# Mutating a minibinder against a universal stress protein

The target was a universal stress protein from Comamonadaceae.

Target sequence: MYQRILVPVDGSETANKALVAALQLARESGGRVRLIHVLEELAYLTGYEQYGAYSGELITAMRDTGAKILDDALAVAQSAGVPADSLLCDKLGDRLAEAVADAAKQWKADLVVVGTHGRRGIGRVLLGSGAEQILRLAQVPVLVIRSGESASPAA

Starting binder: SEELRRRLVRLANRILKELRGYPETLIEVDYDRIIIYVFIPDPNAKGLRRYVVVTVDENGKILKIIEGYEPEDDQ

Structure prediction before any mutation:
Amino acid sequence: MYQRILVPVDGSETANKALVAALQLARESGGRVRLIHVLEELAYLTGYEQYGAYSGELITAMRDTGAKILDDALAVAQSAGVPADSLLCDKLGDRLAEAVADAAKQWKADLVVVGTHGRRGIGRVLLGSGAEQILRLAQVPVLVIRSGESASPAA
Amino acid sequence: SEELRRRLVRLANRILKELRGYPETLIEVDYDRIIIYVFIPDPNAKGLRRYVVVTVDENGKILKIIEGYEPEDDQ
């Protein structure tokens, strides 16, 4: 029975489908969700700190975009009648899987639900994937919602 | 379809409940099936991890089982 479901969101249709699945689970369990957005670009910006002013404006824009993504996802959770809160992860140097795993441990999540896009991989494709790394680092089950070939809601 | 996805998510939830307490389980809801990845510690396979991958359709019928070992890619 999953009561504390962590959901990474990024504004994509793929992440939105994962959010919908997580909300379905939370409604069935009477649980809650935490929506997390990770500024992945900050992992690659540590070398750009020497360009100070440029980095500061970029980081501010990224935080503003992340806040909007979280607000939109919160509205979806509220419409579904599921208790939700949000977390913006803007730590420099962290990769997505590390940030998600840390958030899962600190919030005591019992499930992580993530979206993925593209073709189904062969069994070895999971080596080094974000979902696999989250599984190992956080030690919680991971539910992956794949979209792309039949989940093109161009509408 | 959205209805098929909802049914698959419900099936995935049942599988998650059945596997609760197993330490490393990843479940993927694909377009028309579910792929279950179970990683099992094996102290005799140093540097490797044992895996079982089961594919089931929307009715829970097993379509495929793959087992094996692959390199651990820990950082």

All structures and outcomes described here were computed, and no affinity was measured.

## Round 1: Glu24Lys and Tyr31Phe

Two binder loop residues were mutated: Glu24, which touched target Leu135, and Tyr31, which lay against target Arg146, Ser147 and Gly148 and hydrogen-bonded to the Ser147 backbone. The variant ranked far lower, leaving the starting design as the current lead. It could not be placed reliably on the target, so either the charge reversal or the missing hydroxyl may have been responsible.

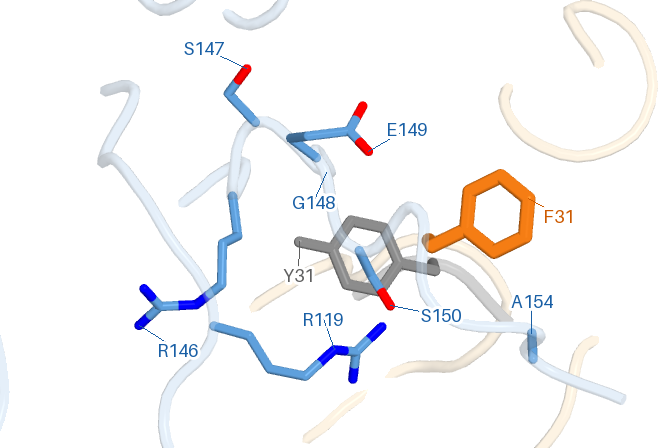
Tyr31Phe near target Arg146, Ser147 and Gly148, with the old side chain gray, the new one orange and target residues blue. The close-ups each come from a single predicted structure, whose polar contacts are dashed; the text goes by what most predictions agree on, which may be fewer bonds.

## Round 2: Arg5Glu and Val9Ile

In the binder's helix, Arg5 sat near the similarly charged target Lys17, and Val9 touched target Ala21, Gln24 and Leu25. The variant was predicted to bind better and became the current lead. Glu5 formed a salt bridge with target Lys17, while Ile9 kept contact with Ala21 and Gln24. Relief of repulsion may have helped, although neither mutation was tested alone.

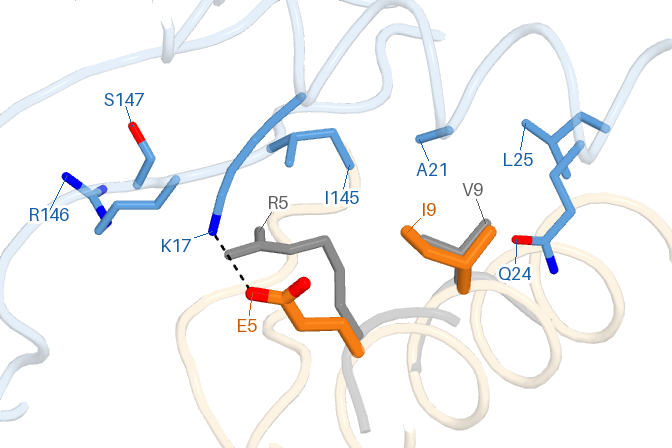
Arg5Glu and Val9Ile beside target Lys17, Ala21, Gln24 and Leu25.

## Round 3: Tyr22Met and Val29Ile

Binder loop residue Tyr22 grazed target Pro141. Val29, in the first strand, touched target Ile145 and shared backbone hydrogen bonds with Val144 and Arg146. The pair gave a poorer predicted binder and was dropped. Met22 made no lasting contact, while Ile29 kept the strand pairing and also reached target Leu143, so the contacts offered no clear explanation.

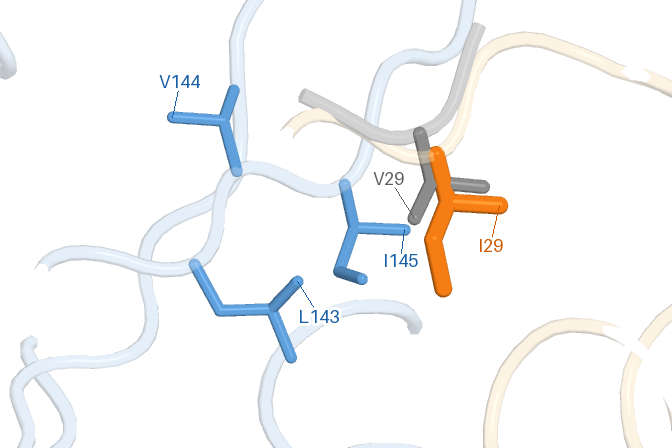
Val29Ile beside target Leu143, Val144 and Ile145.

## Round 4: Leu26Tyr and Ile27Asn

In the same binder strand, Leu26 rested on target Ala131, Val142 and Val144, while Ile27 touched Leu143 and paired with the backbone of both valines. The mutations were expected to reduce affinity greatly and were discarded. No reliable binding mode emerged. A bulky ring and a polar amide, taken together, probably suited this hydrophobic surface poorly.

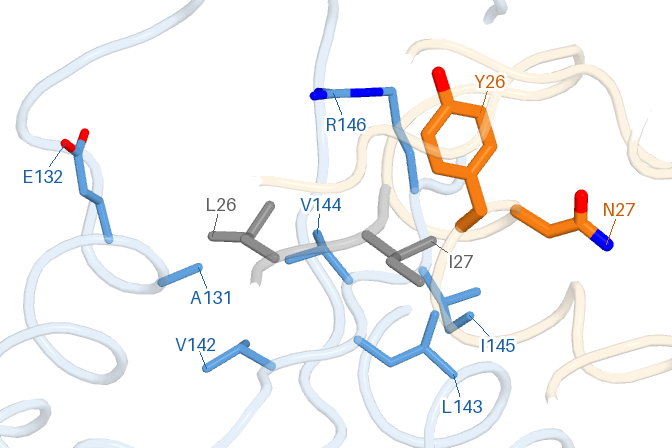
Leu26Tyr and Ile27Asn, laid onto the earlier design's pose, near target Ala131, Val142, Leu143 and Val144.

## Round 5: Leu48Lys

Leu48, in the binder's third strand, had no persistent target contact. Its mutation left predicted binding about the same and was not kept. Despite some new contacts elsewhere, Lys48 also stayed off the target, which probably explained the tolerance.

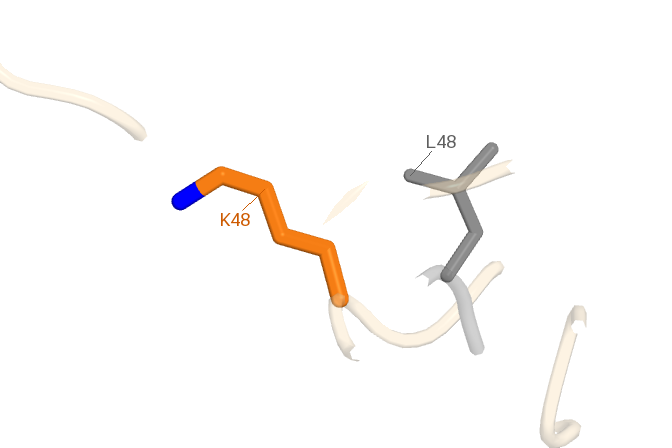
Leu48Lys, with no target residue close enough to be drawn.

## Round 6: Ala12Trp and Thr25Val

Ala12 in the binder's helix brushed target Leu143, and Thr25 in the first strand paired with the backbone of target Val142. A much poorer predicted binder resulted, and the current lead stood. Without a dependable model the cause was uncertain, but tryptophan may have been too large for the space around alanine.

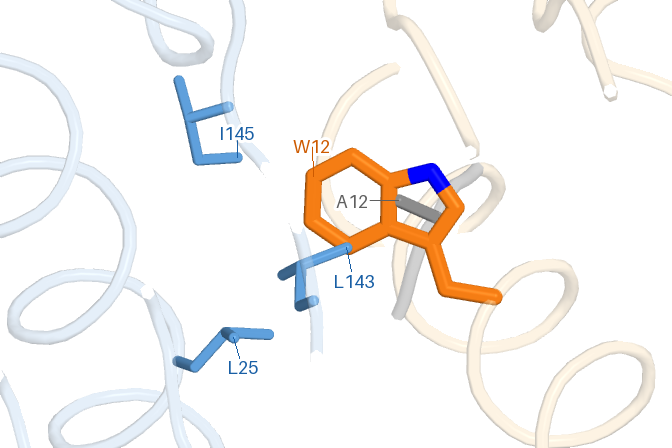
Ala12Trp near target Leu25, Leu143 and Ile145.

## Round 7: Arg49Tyr and Glu70Val

Binder Arg49, in the third strand, lay near target Arg136. Glu70, in the fourth, formed a salt bridge with that arginine but also approached target Glu132. The variant ranked far lower and was rejected. Tyr49 packed against target Arg136, and Val70 only grazed target Leu127. Losing the salt bridge may have outweighed the removal of like-charge pairings.

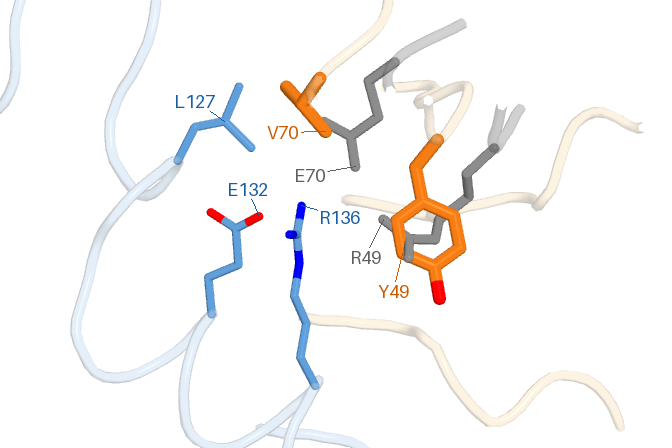
Arg49Tyr and Glu70Val near target Leu127, Glu132 and Arg136.

## Round 8: Asn13Arg and Arg33Glu

Asn13 in the binder's helix touched target Leu25 and hydrogen-bonded to target Glu28, whereas Arg33 in the second strand had no stable target partner. Expected to be a much weaker binder, the variant was set aside. Arg13 formed a salt bridge with target Glu28, as did Glu33 with target Arg120. These apparently favorable contacts did not explain the decline.

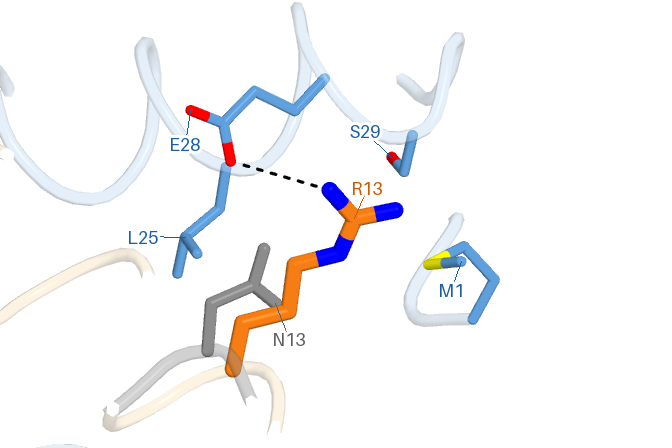
Asn13Arg near target Leu25 and Glu28.

## Round 9: Arg33Glu and Lys64Glu

Neither binder Arg33 nor Lys64, in the fourth strand, consistently touched the target. The variant was predicted to bind worse and was not retained. Glu33 again bridged to target Arg120, and Glu64 brushed target Ile122. Two charge reversals may have upset the binder's own electrostatics, but the interface showed no obvious cause.

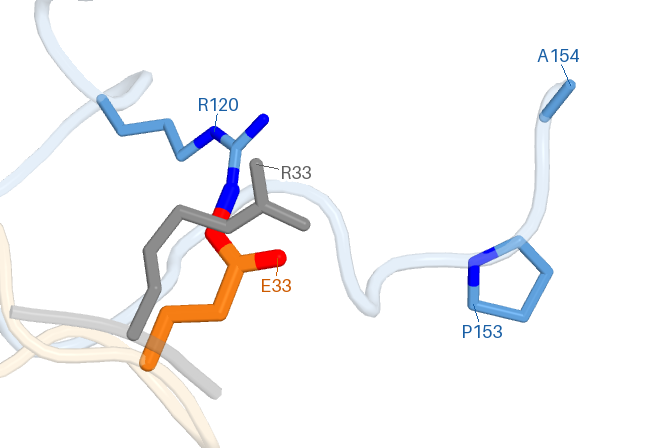
Arg33Glu near target Arg120.

## Round 10: Arg20Ile and Glu28Met

Binder loop residue Arg20 touched target Met1. Binder Glu28, in the first strand, lay on target Val144 and formed a salt bridge with Arg146. The ranking was essentially unchanged, so the current lead stayed. Ile20 grazed target Met1 and Tyr2, and Met28 retained the Val144 contact, suggesting that the salt bridge was dispensable.

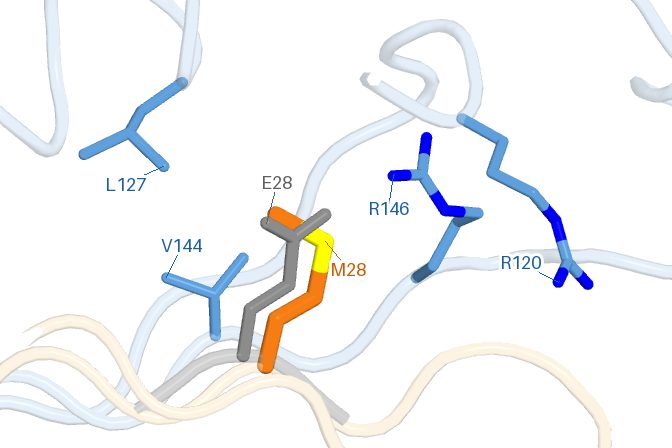
Glu28Met beside target Val144 and Arg146.

## Round 11: Glu5Gln and Pro23Leu

Binder Glu5 paired with target Lys17, while loop residue Pro23 lightly touched target Leu135 and Gln139 through Pro141. The mutations had little effect on predicted affinity and were not adopted. Gln5 only brushed target Lys17 and Ile145, and Leu23 made no lasting contact. A salt bridge at position 5 therefore seemed unnecessary.

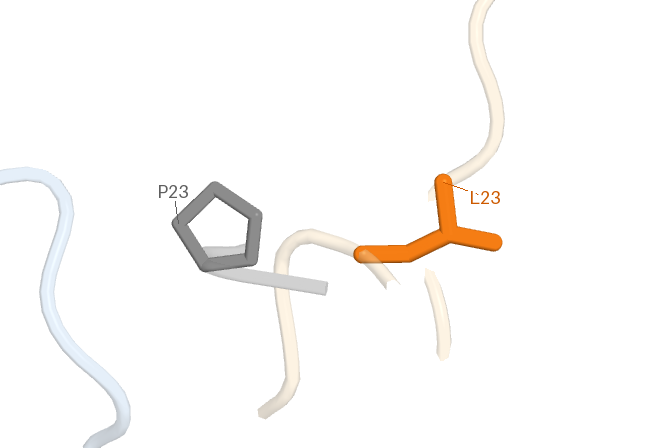
Pro23Leu, with the old binder laid onto the new pose and no target residue close enough to be drawn.

## Round 12: Pro23Val and Glu28Leu

The lightly engaged binder Pro23 was next mutated with binder Glu28, the partner of target Val144 and Arg146. This variant ranked about level with the current lead and did not replace it. Val23 touched target Gln139, and Leu28 packed against both Val144 and Arg146. Nonpolar packing again appeared to substitute for the charge pair.

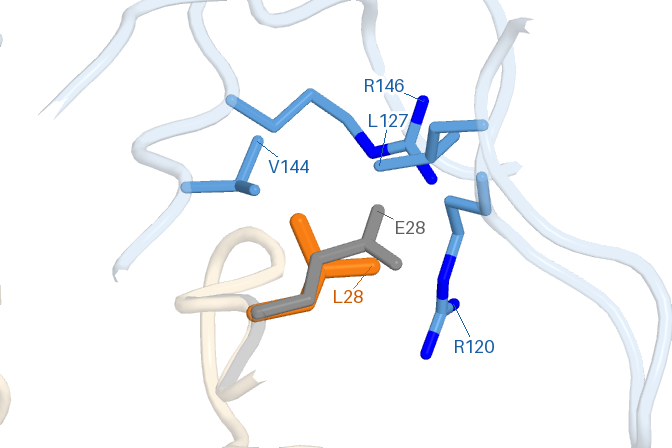
Glu28Leu beside target Val144 and Arg146.

## Round 13: Thr25Phe

Binder Thr25 engaged the target through a backbone hydrogen bond to Val142. This single mutation was expected to enhance affinity and joined the current lead. Phe25 packed against target Pro141, although the backbone bond was no longer seen. Binder Glu28, Tyr31 and Phe39 gained contacts with target Leu126, Arg120 and Leu127, respectively. The aromatic ring probably covered the nonpolar proline better than threonine could.

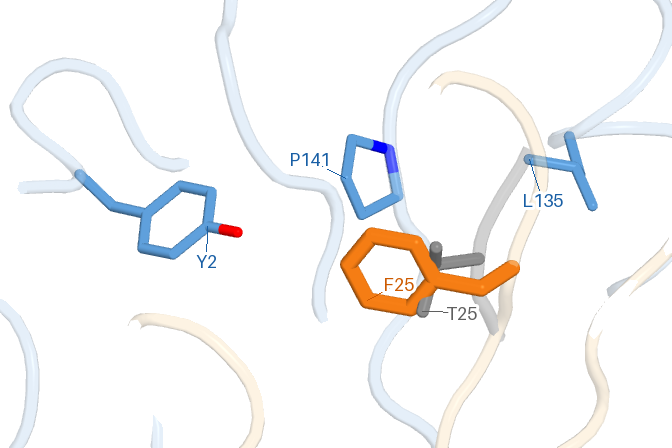
Thr25Phe near target Tyr2, Leu135 and Pro141.

## Round 14: Glu24Gln and Pro71Val

Binder Glu24 now formed a salt bridge with target Arg136 and a hydrogen bond with Gln139, while Pro71 in the fourth strand had no regular contact. The variant ranked lower and was discarded. Gln24 touched target Leu135 instead, Val71 remained unengaged, and the contacts gained by binder Glu28, Tyr31 and Phe39 disappeared. Together with round 1, this suggested a preference for negative charge at position 24, though neither round isolated it.

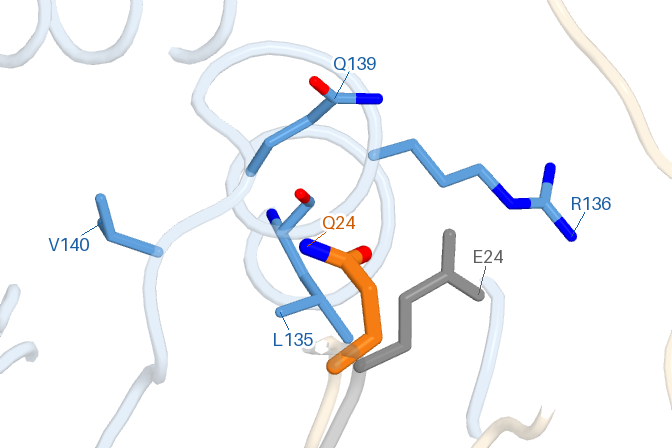
Glu24Gln near target Leu135, Arg136 and Gln139.

## Round 15: Asn13Arg

Binder Asn13, still touching target Leu25 and hydrogen-bonded to target Glu28, was now mutated alone. The result was a poorer predicted binder, so asparagine stayed. Arg13 formed a salt bridge with target Glu28, but other binder residues lost contacts with target Arg120, Leu126 and Glu132. The longer side chain may have shifted the binder's seating.

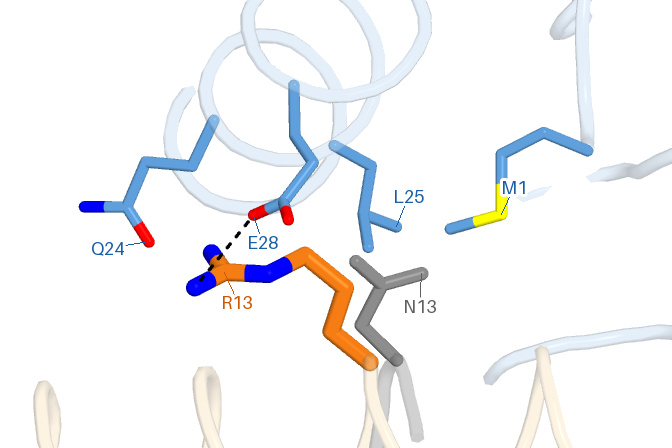
Asn13Arg beside target Gln24, Leu25 and Glu28.

## Round 16: Arg20Leu and Tyr51Ala

Binder Arg20 touched target Met1, and Tyr51 in the third strand rested on target Leu127. The variant was predicted to bind far worse and was rejected. Leu20 reached target Tyr2, but Ala51 made no lasting contact, and binder Glu24 lost its hydrogen bond to target Gln139. Removing the aromatic cover from Leu127 was the likelier cause, since replacing Arg20 had been tolerated in round 10.

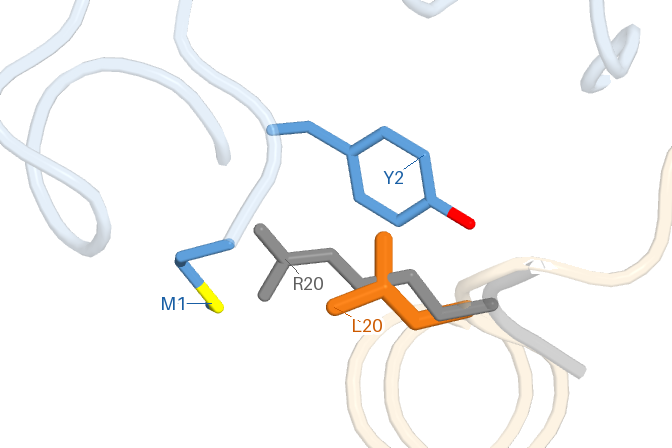
Arg20Leu beside target Met1 and Tyr2.

## Round 17: Pro23Lys and Val53Ile

Binder Pro23 grazed target Leu135 and Gln139, and Val53 in the third strand had no consistent contact. Expected to be a stronger binder, the variant became the current lead. Lys23 remained peripheral, whereas Ile53 reached target Leu127. Binder Phe25 paired with the target Val142 backbone, and binder Leu26 gained contact with target Leu135. Isoleucine's extra carbon plausibly extended the hydrophobic packing, although replacing proline could also have relaxed the loop.

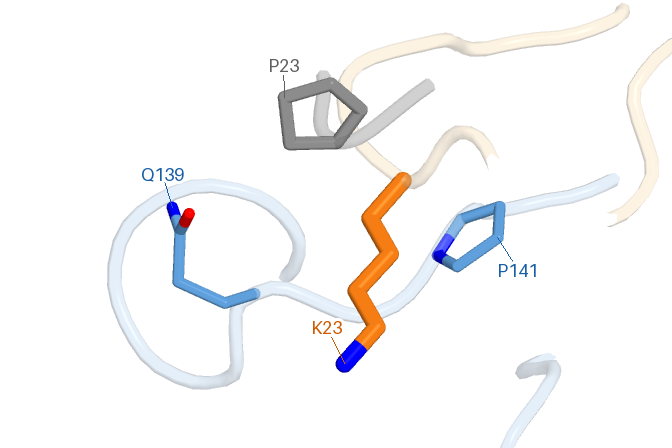
Pro23Lys near target Gln139 and Pro141.

## Round 18: Asn13Arg

The mutation was tried in the updated lead, where binder Asn13 touched target Leu25. It ranked lower and was not kept. Arg13 packed against target Leu25 and Glu28 without a salt bridge. Despite gains elsewhere, binder Glu24 lost its bond to target Gln139, and binder Leu26 parted from target Glu132 and Leu135. Arginine again seemed to disturb distant contacts.

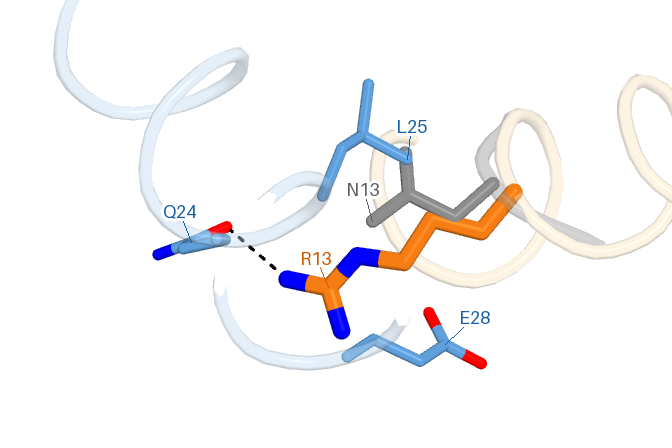
Asn13Arg near target Gln24, Leu25 and Glu28.

## The resulting design and the target's preferences

The best design came from round 17 and carried Arg5Glu, Val9Ile, Pro23Lys, Thr25Phe and Val53Ile. It ranked far higher than the starting binder, with a confidently predicted interface.

Final sequence: SEELERRLIRLANRILKELRGYKEFLIEVDYDRIIIYVFIPDPNAKGLRRYVIVTVDENGKILKIIEGYEPEDDQ

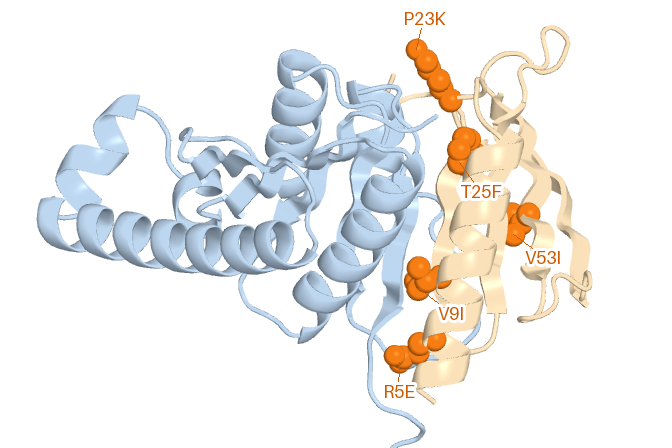
The final complex, with the target pale blue, the binder pale orange and side chains that differ from the start as orange spheres.

The predictions favored a binder strand whose residues 25, 27 and 29 paired with the backbone of target Val142, Val144 and Arg146. Its side chains were largely hydrophobic, with an aromatic ring at 25 and aliphatic groups at 26, 27 and 29, while position 28 tolerated glutamate, methionine or leucine. Binder Tyr37, Phe39, Tyr51 and Ile53 gathered around target Leu127, and helix residues Ile9 and Leu16 added nonpolar packing. At the edges, the favored binder had Tyr31 against target Arg146 through Gly148, an acid at 24 facing target Arg136, and an acidic or neutral polar residue at 5 near target Lys17.

The clearest residue to avoid was arginine at binder position 13. Paired mutations also argued, less directly, against great bulk at 12, polar substitutions at 26 and 27, truncation at 51, and removing the charges at 49 and 70 together. An added salt bridge did not reliably improve predicted binding, whereas each retained variant included a larger hydrophobic side chain that touched the target.